Engineer: The target is TrbI, a type-F conjugative transfer system protein from Enterobacterales: MLVLNAAIALLLIQWQTPVTVAFDMKGTVDQFMTQTAQHQLTQEQSDALTLRFTTALDASLKDYQHRHDALILVAPSVVSGVKDITADIQRDVARQMRADKDAR

The starting binder is a 66-residue minibinder: SEEILKKLLEIMKLFEDNAKKALKKIDNAGGDLDDKEKKELKKKIIDDVKDPMKYLIEIYEKMASA

Predicted starting complex, target first:
């Protein structure tokens, strides 16, 4: 194989500690906005739900970085060669938002 | 909505700091990459951050104008 410059560079960055991973921020926020738009929420309800979402997202990202010694980069459309943690984060956010609802 | 703004700013700062750290990792790659390859990779990281950050700013502006 002749030249794999960009691929080699991405692999080297990915393997170094802290481990570089990717998260699709735009896709995650778009999904949340789509889900909330399906409900006829008042402004007060929408603000409360948005605060819960942004709080859970911030917590999930920081927790992932701490648990895995990771650098989370925003790379929504170019994730080749880098682990994509979007599903993991979205699942954790959804779990937090359900737990918050059940706790009253 | 001031609390929402604070959380959005924390998330934006997190990604900005991580991008800076990634740029340092590229510089520390040393002889594995030449200067042209380093510049190309740095440019990609910076460009990939711009669109999501711009989107977060748009969300904040929508909330502030409502």
């Amino acid at each position: 194989m002749l030249v794999l410059n960009a691929a080699i560079a991405l692999l080297l960055i990915q393997w170094q500690t802290p481990v570089t991973v990717a998260f699709d921020m735009k896709g995650t926020v778009d999904q949340f906005m789509t889900q909330t738009a399906q409900h006829q929420l008042t402004q007060e309800q929408s603000d409360a739900l948005t605060l819960r979402f942004t709080t859970a997202l911030d917590a999930s990202l920081k927790d992932y970085q701490h648990r895995h010694d990771a650098l989370i980069l925003v790379a929504p459309s170019v994730v080749s060669g880098v682990k994509d943690i979007t599903a993991d984060i979205q699942r954790d956010v959804a779990r937090q938002m359900r737990a918050d609802k059940d706790a009253r | 909505s001031e609390e929402i703004l604070k959380k959005l700013l924390e998330i934006m700062k997190l990604f900005e700091d991580n991008a800076k750290k990634a740029l340092k990792k590229i510089d520390n790659a040393g002889g594995d990459l030449d200067d042209k390859e380093k510049k190309e990779l740095k440019k990609k990281i910076i460009d990939d951050v711009k669109d999501p950050m711009k989107y977060l700013i748009e969300i904040y502006e929508k909330m502030a104008s409502a």

Where do they meet?

Analyst: The binder's two helices lie against a largely hydrophobic site, including target Met25 and Leu61 on helices and a strand from Leu71 to Val74, with polar residues such as Asp30, Asp58 and Gln65 alongside. Every structure and outcome here is a model's prediction, plausible but unverified by measurement.

Engineer: True or false: N18I, K25Y and E37Y together weaken binding.

Analyst: True, predicted binding is far weaker, with no reliable pose. Binder Asn18 hydrogen-bonds to target Gln65 and the Ile72 backbone, which isoleucine's side chain cannot do. Binder Lys25 bonds to target Thr20 and the backbone at Ile13, Gln16 and Pro18, while binder Glu37 merely rests against target Asn5. Either polar anchor could be the costly loss.

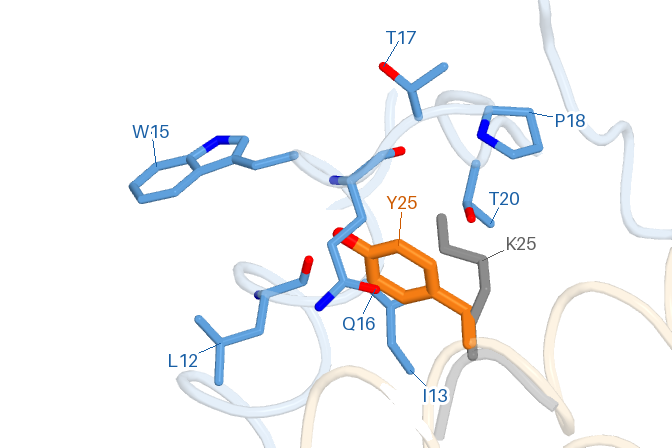
K25Y laid onto the parent's pose near target Ile13, Gln16 and Thr20, with the old side chain gray, the new orange and the target's residues blue. These views use one predicted model apiece and draw its polar contacts as dashes; a bond that most other predictions lack is treated as absent in the text.

Engineer: True or false: with N18R, Y55K and M63R, the binder no longer binds as well as the parent sequence.

Analyst: True, it is expected to bind much less well, and cannot be placed with confidence. Arginine may be too long for Asn18's bonds, and lysine gives up binder Tyr55's ring against target Lys26 and Val29. Binder Met63 only grazes target Thr50.

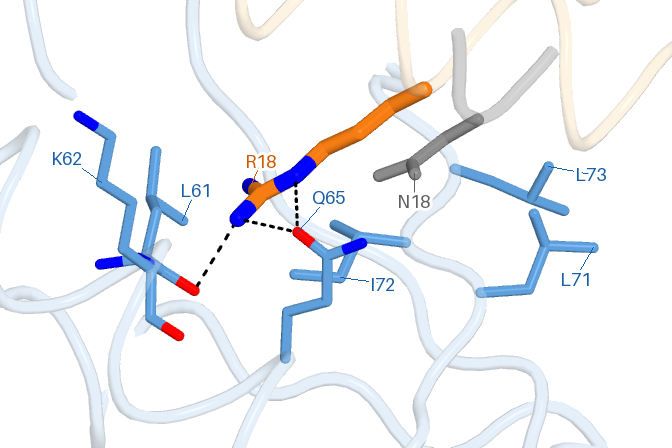
N18R beside target Gln65, Leu71 and Ile72.

Engineer: Can the E3Y and F15Y variant out-bind the parent?

Analyst: No, it falls far short in the model, without a dependable pose. Binder Glu3 touches only target Leu51, but binder Phe15 nestles among target Phe23, Met25, Leu61, Ile72 and Val74. Burying a hydroxyl in that oily pocket is the likelier problem.

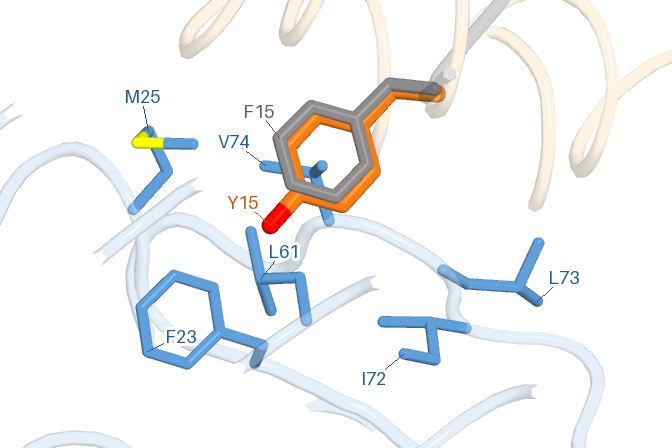
F15Y among target Phe23, Met25, Leu61 and Val74.

Engineer: Would A22W with I59K bind weaker or stronger?

Analyst: Weaker, the prediction says. Binder Ala22 fits against target Leu73, whereas tryptophan meets Leu71. Binder Ile59 covers target Val29 and Met33, while lysine scarcely reaches Met33. The pose shifts and binder Phe15 loses target Phe23, perhaps through added bulk, lost hydrophobic contact or both.

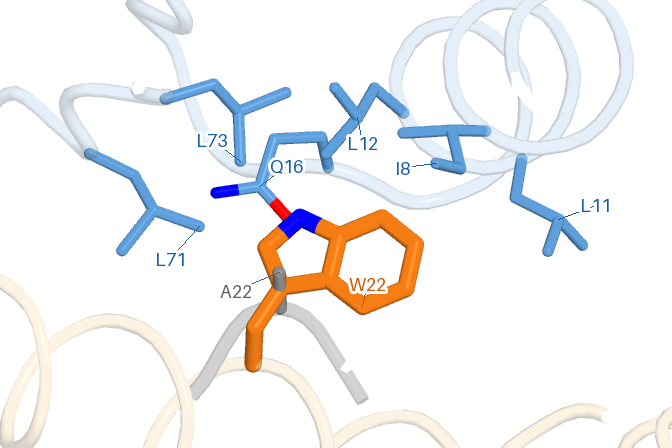
A22W near target Leu71 and Leu73.

Engineer: Give a verdict on L33I with E37Q: tighter, looser or the same?

Analyst: About the same, as computed, so the parent stays. Binder Ile33 keeps leucine's contact with target Ala9, and binder Gln37 trades target Asn5 for a brush with Ala6. These positions seem peripheral.

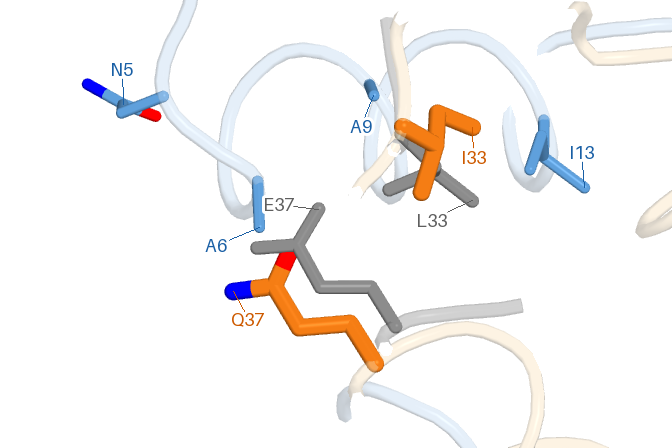
L33I and E37Q near target Asn5, Ala6 and Ala9.

Engineer: True or false: E16A with L33V makes a weaker binder.

Analyst: False, it is predicted to be stronger, and becomes the parent sequence. Binder position 16 has no steady contact before or after, and Val33 lets go of target Ala9. Binder Val49 gains target Val74, but the contacts don't really explain the improvement.

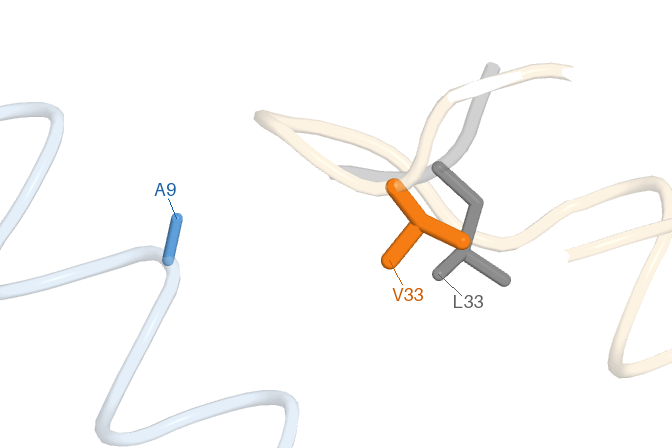
L33V near target Ala9.

Engineer: True or false: with L14F and F15M, binding no longer matches the parent's.

Analyst: False, modelled binding improves, and both substitutions carry forward. Binder Leu14 touches only target Leu61, while phenylalanine spreads across Leu61, Lys62, Gln65 and Ile72. Binder Met15 keeps target Met25 and Val74 but loses Phe23 and Leu61. The wider coverage at 14 plausibly outweighs that loss.

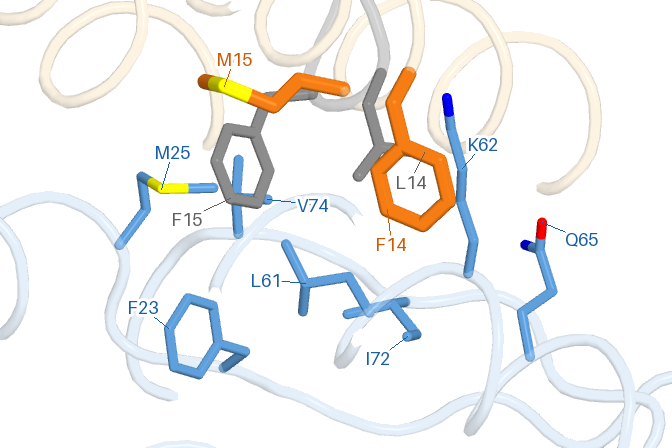
L14F and F15M among target Met25, Leu61, Gln65 and Val74.

Engineer: Can I11S with N18F out-bind this parent?

Analyst: No, it is predicted to fall far short, with no convincing pose. Serine would shrink binder Ile11's packing against target Met25, Thr54 and Asp58, and phenylalanine cannot supply Asn18's hydrogen bonds.

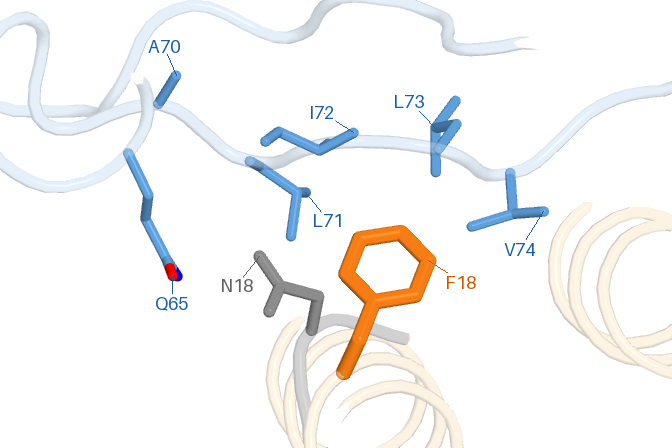
N18F beside target Gln65 and Ile72.

Engineer: Would N18V with A19Y be weaker or stronger?

Analyst: Much weaker, most likely, as the model finds no firm placement. Valine also lacks Asn18's bonding amide, and tyrosine may crowd target Leu73, which binder Ala19 just grazes.

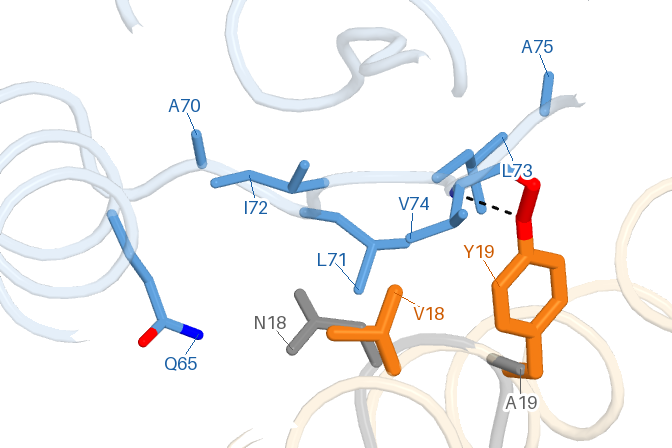
N18V and A19Y near target Gln65, Ile72 and Leu73.

Engineer: And the verdict on N18L with D51P?

Analyst: Far looser in the prediction, with the pose unresolved. Leucine approximates asparagine's shape but cannot bond to target Gln65 or Ile72. Binder Asp51 has no steady contact, yet proline could distort the second helix, so the blame is uncertain.

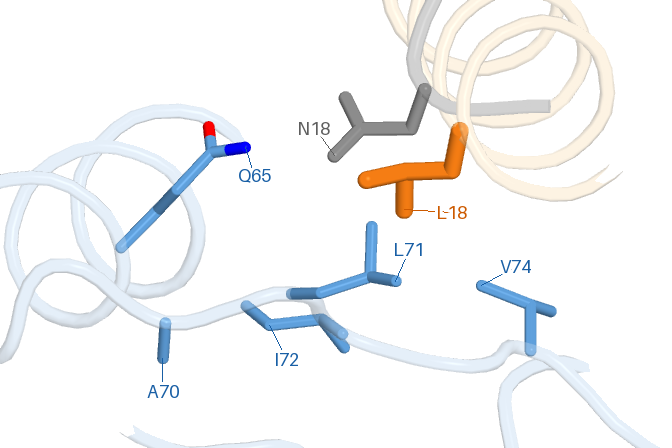
N18L beside target Gln65, Leu71 and Ile72.

Engineer: True or false: F14L with K25E weakens binding.

Analyst: True, predicted binding drops sharply and no clear pose remains. Leucine surrenders binder Phe14's broad coverage, though the starting design manages with it. That points toward K25E: lysine can donate hydrogen bonds to the target's backbone carbonyls at Ile13, Gln16 and Pro18, whereas glutamate would likely be repelled.

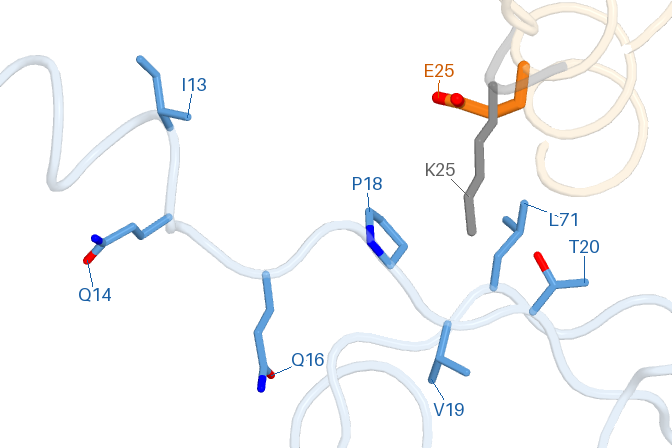
K25E near target Ile13, Gln16, Pro18 and Thr20.

Engineer: True or false: with F14D, K21D and D48M, the binder falls behind the parent.

Analyst: True, far behind by the model's reckoning, with no trustworthy pose. Aspartate puts a charge where binder Phe14 covers target Leu61 and Ile72, and another replaces binder Lys21's long chain against target Leu71. Methionine also alters binder Asp48's contact with target Ala75, so the causes are entangled.

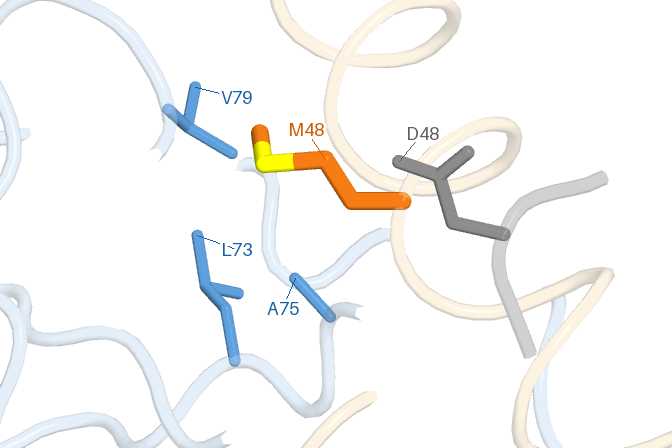
D48M near target Leu73 and Ala75.

Engineer: Can L8I, I11R and P52W together out-bind the parent?

Analyst: No, the variant is expected to fall well short, and its placement is uncertain. Binder Leu8 hardly touches target Thr54, but arginine brings a charge to Ile11's spot against target Met25. Tryptophan may also be too large where binder Pro52 meets target Val74.

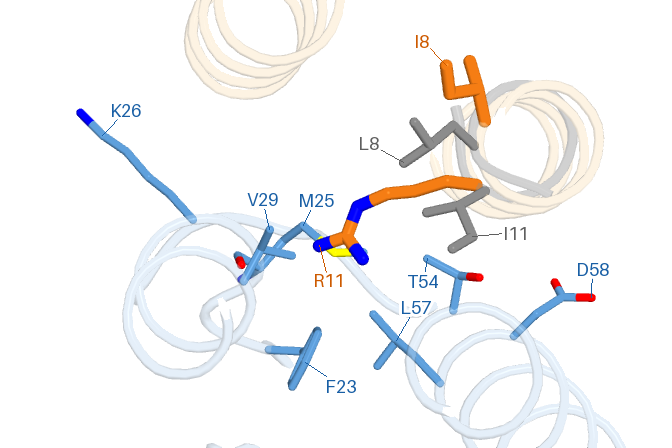
L8I and I11R laid onto the parent's pose near target Met25, Thr54 and Asp58.

Engineer: Would E10R, F14Y and A19V bind weaker or stronger?

Analyst: Far weaker, as modelled, with no settled pose. Arginine should relieve the like-charge pairing of binder Glu10 with target Asp58, but target Lys62 is also close. The added hydroxyl on binder Phe14's ring, or branched valine near target Leu73, may fit poorly. No single cause stands out.

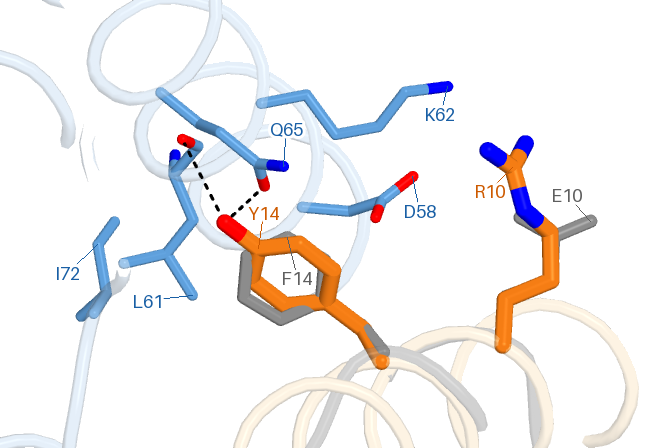
E10R and F14Y near target Asp58, Leu61 and Lys62.

Engineer: Your verdict on E37Q with Y55D?

Analyst: Looser, according to the prediction. Binder Tyr55 lies against target Lys26, Val29 and Asp30 and hydrogen-bonds to Asp30. Aspartate replaces all that with like-charge repulsion, and binder Leu56 loses target Met25 and Val29. Binder position 37 only skims the target either way, and E37Q appeared in the earlier tie, so Y55D probably accounts for it.

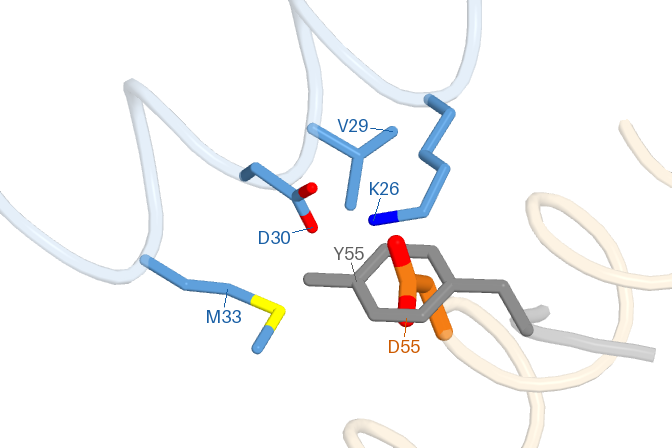
Y55D near target Lys26, Val29 and Asp30.

Engineer: True or false: N18D with Y55E gives a weaker binder.

Analyst: True, a much weaker one in the model, lacking a reliable pose. Aspartate keeps Asn18's size but has no side-chain donor for the target's Ile72 backbone. Glutamate at binder position 55 would again put negative charge near target Asp30.

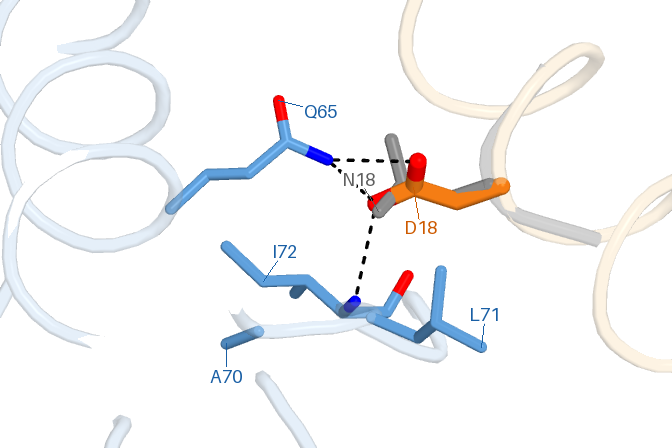
N18D beside target Gln65 and Ile72.

Engineer: True or false: with M15F, D48N and P52N, the binder no longer holds on as well as the parent.

Analyst: False, it is predicted to bind better, and this is the new parent sequence. Restored binder Phe15 reaches target Phe23, Leu61, Ile72 and Val74, though not Met25. Binder Asn48 trades packing on target Ala75 for a hydrogen bond to the Pro76 backbone. Binder Asn52 keeps proline's contact with target Val74, adds Met25 and Lys26, and bonds to the Ala75 backbone. Amides suit a loop's exposed backbone, but any of the three could contribute.

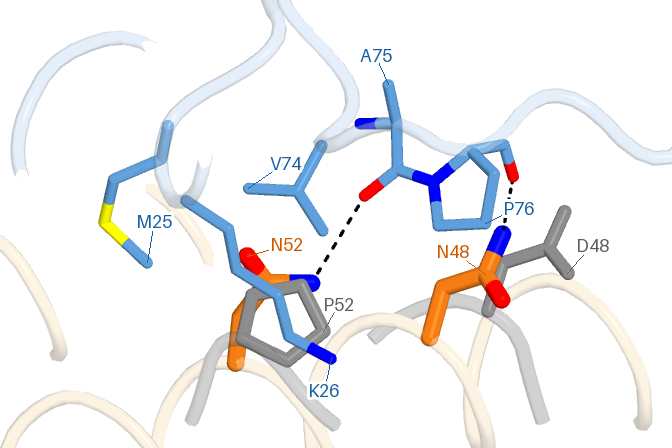
D48N and P52N near target Val74, Ala75 and Pro76.

Engineer: Can F14P with F15Y out-bind it?

Analyst: No, computed binding falls far short, and the pose is no longer dependable. Proline removes binder Phe14's ring from target Leu61 and Ile72 and may kink the first helix. Tyrosine again brings a hydroxyl into Phe15's hydrophobic pocket.

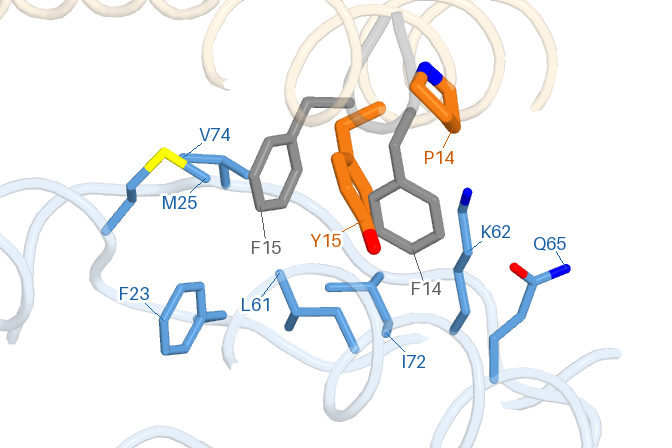
F14P and F15Y among target Phe23, Leu61 and Ile72.

Engineer: Would K7E, N52V and L56F be weaker or stronger?

Analyst: Much weaker, the model suggests. Binder Val52 keeps asparagine's packing but loses the bond to the target's Ala75 backbone, and binder Asn48's bond to Pro76 goes too. Binder Glu7 keeps lysine's contact with target Thr55 and adds Thr54, but sits near the like-charged Asp58. Binder Phe56 touches target Met25, as leucine does. The lost bonds and repulsion plausibly outweigh a new salt bridge from binder Glu10 to target Lys62.

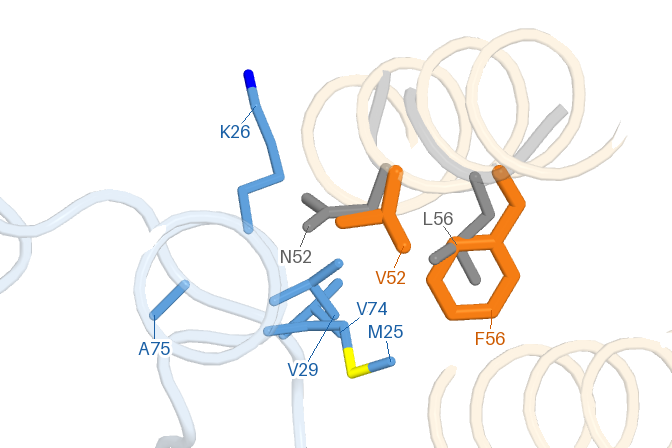
N52V and L56F near target Met25, Val74 and Ala75.

Engineer: Which design is best overall?

Analyst: The one carrying L14F, E16A, L33V, D48N and P52N, with Phe15 back as it began. It has a confidently modelled interface and is predicted to bind far better than the start: SEEILKKLLEIMKFFADNAKKALKKIDNAGGDVDDKEKKELKKKIIDNVKDNMKYLIEIYEKMASA

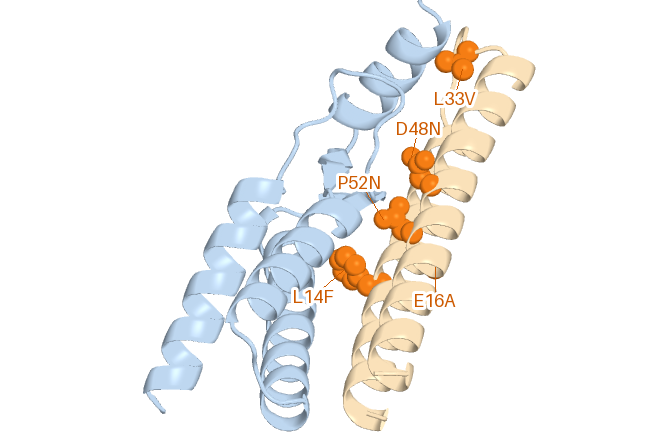
The whole final complex, with the target pale blue, the binder pale orange and side chains that differ from the start as orange spheres.

Engineer: So what does this target want from a binder?

Analyst: The predictions favor a hydrophobic center with well-placed hydrogen-bond donors around it. On the binder's first helix, that means Ile11 and phenylalanines at 14 and 15, covering target Phe23, Leu57, Leu61, Ile72 and Val74. Asn18 bonds to target Gln65 and the Ile72 backbone, and every variant replacing it fares far worse, though always with other substitutions. A small Ala22 fits against target Leu73, and Lys25 bonds to the target's backbone around Gln16.

On the second helix, they favor asparagines at 48 and 52 for the target's Ala75 and Pro76 backbone, Tyr55 against target Val29 and Asp30, and hydrophobic Leu56 and Ile59 over target Met25 and Met33. Binder positions 33 and 37 look more forgiving.

They disfavor charges or hydroxyls in the hydrophobic center, acidic side chains at binder positions 25 and 55, extra bulk at 19 and 22, and new prolines within the helices. Because substitutions come in groups, each of these preferences remains an inference.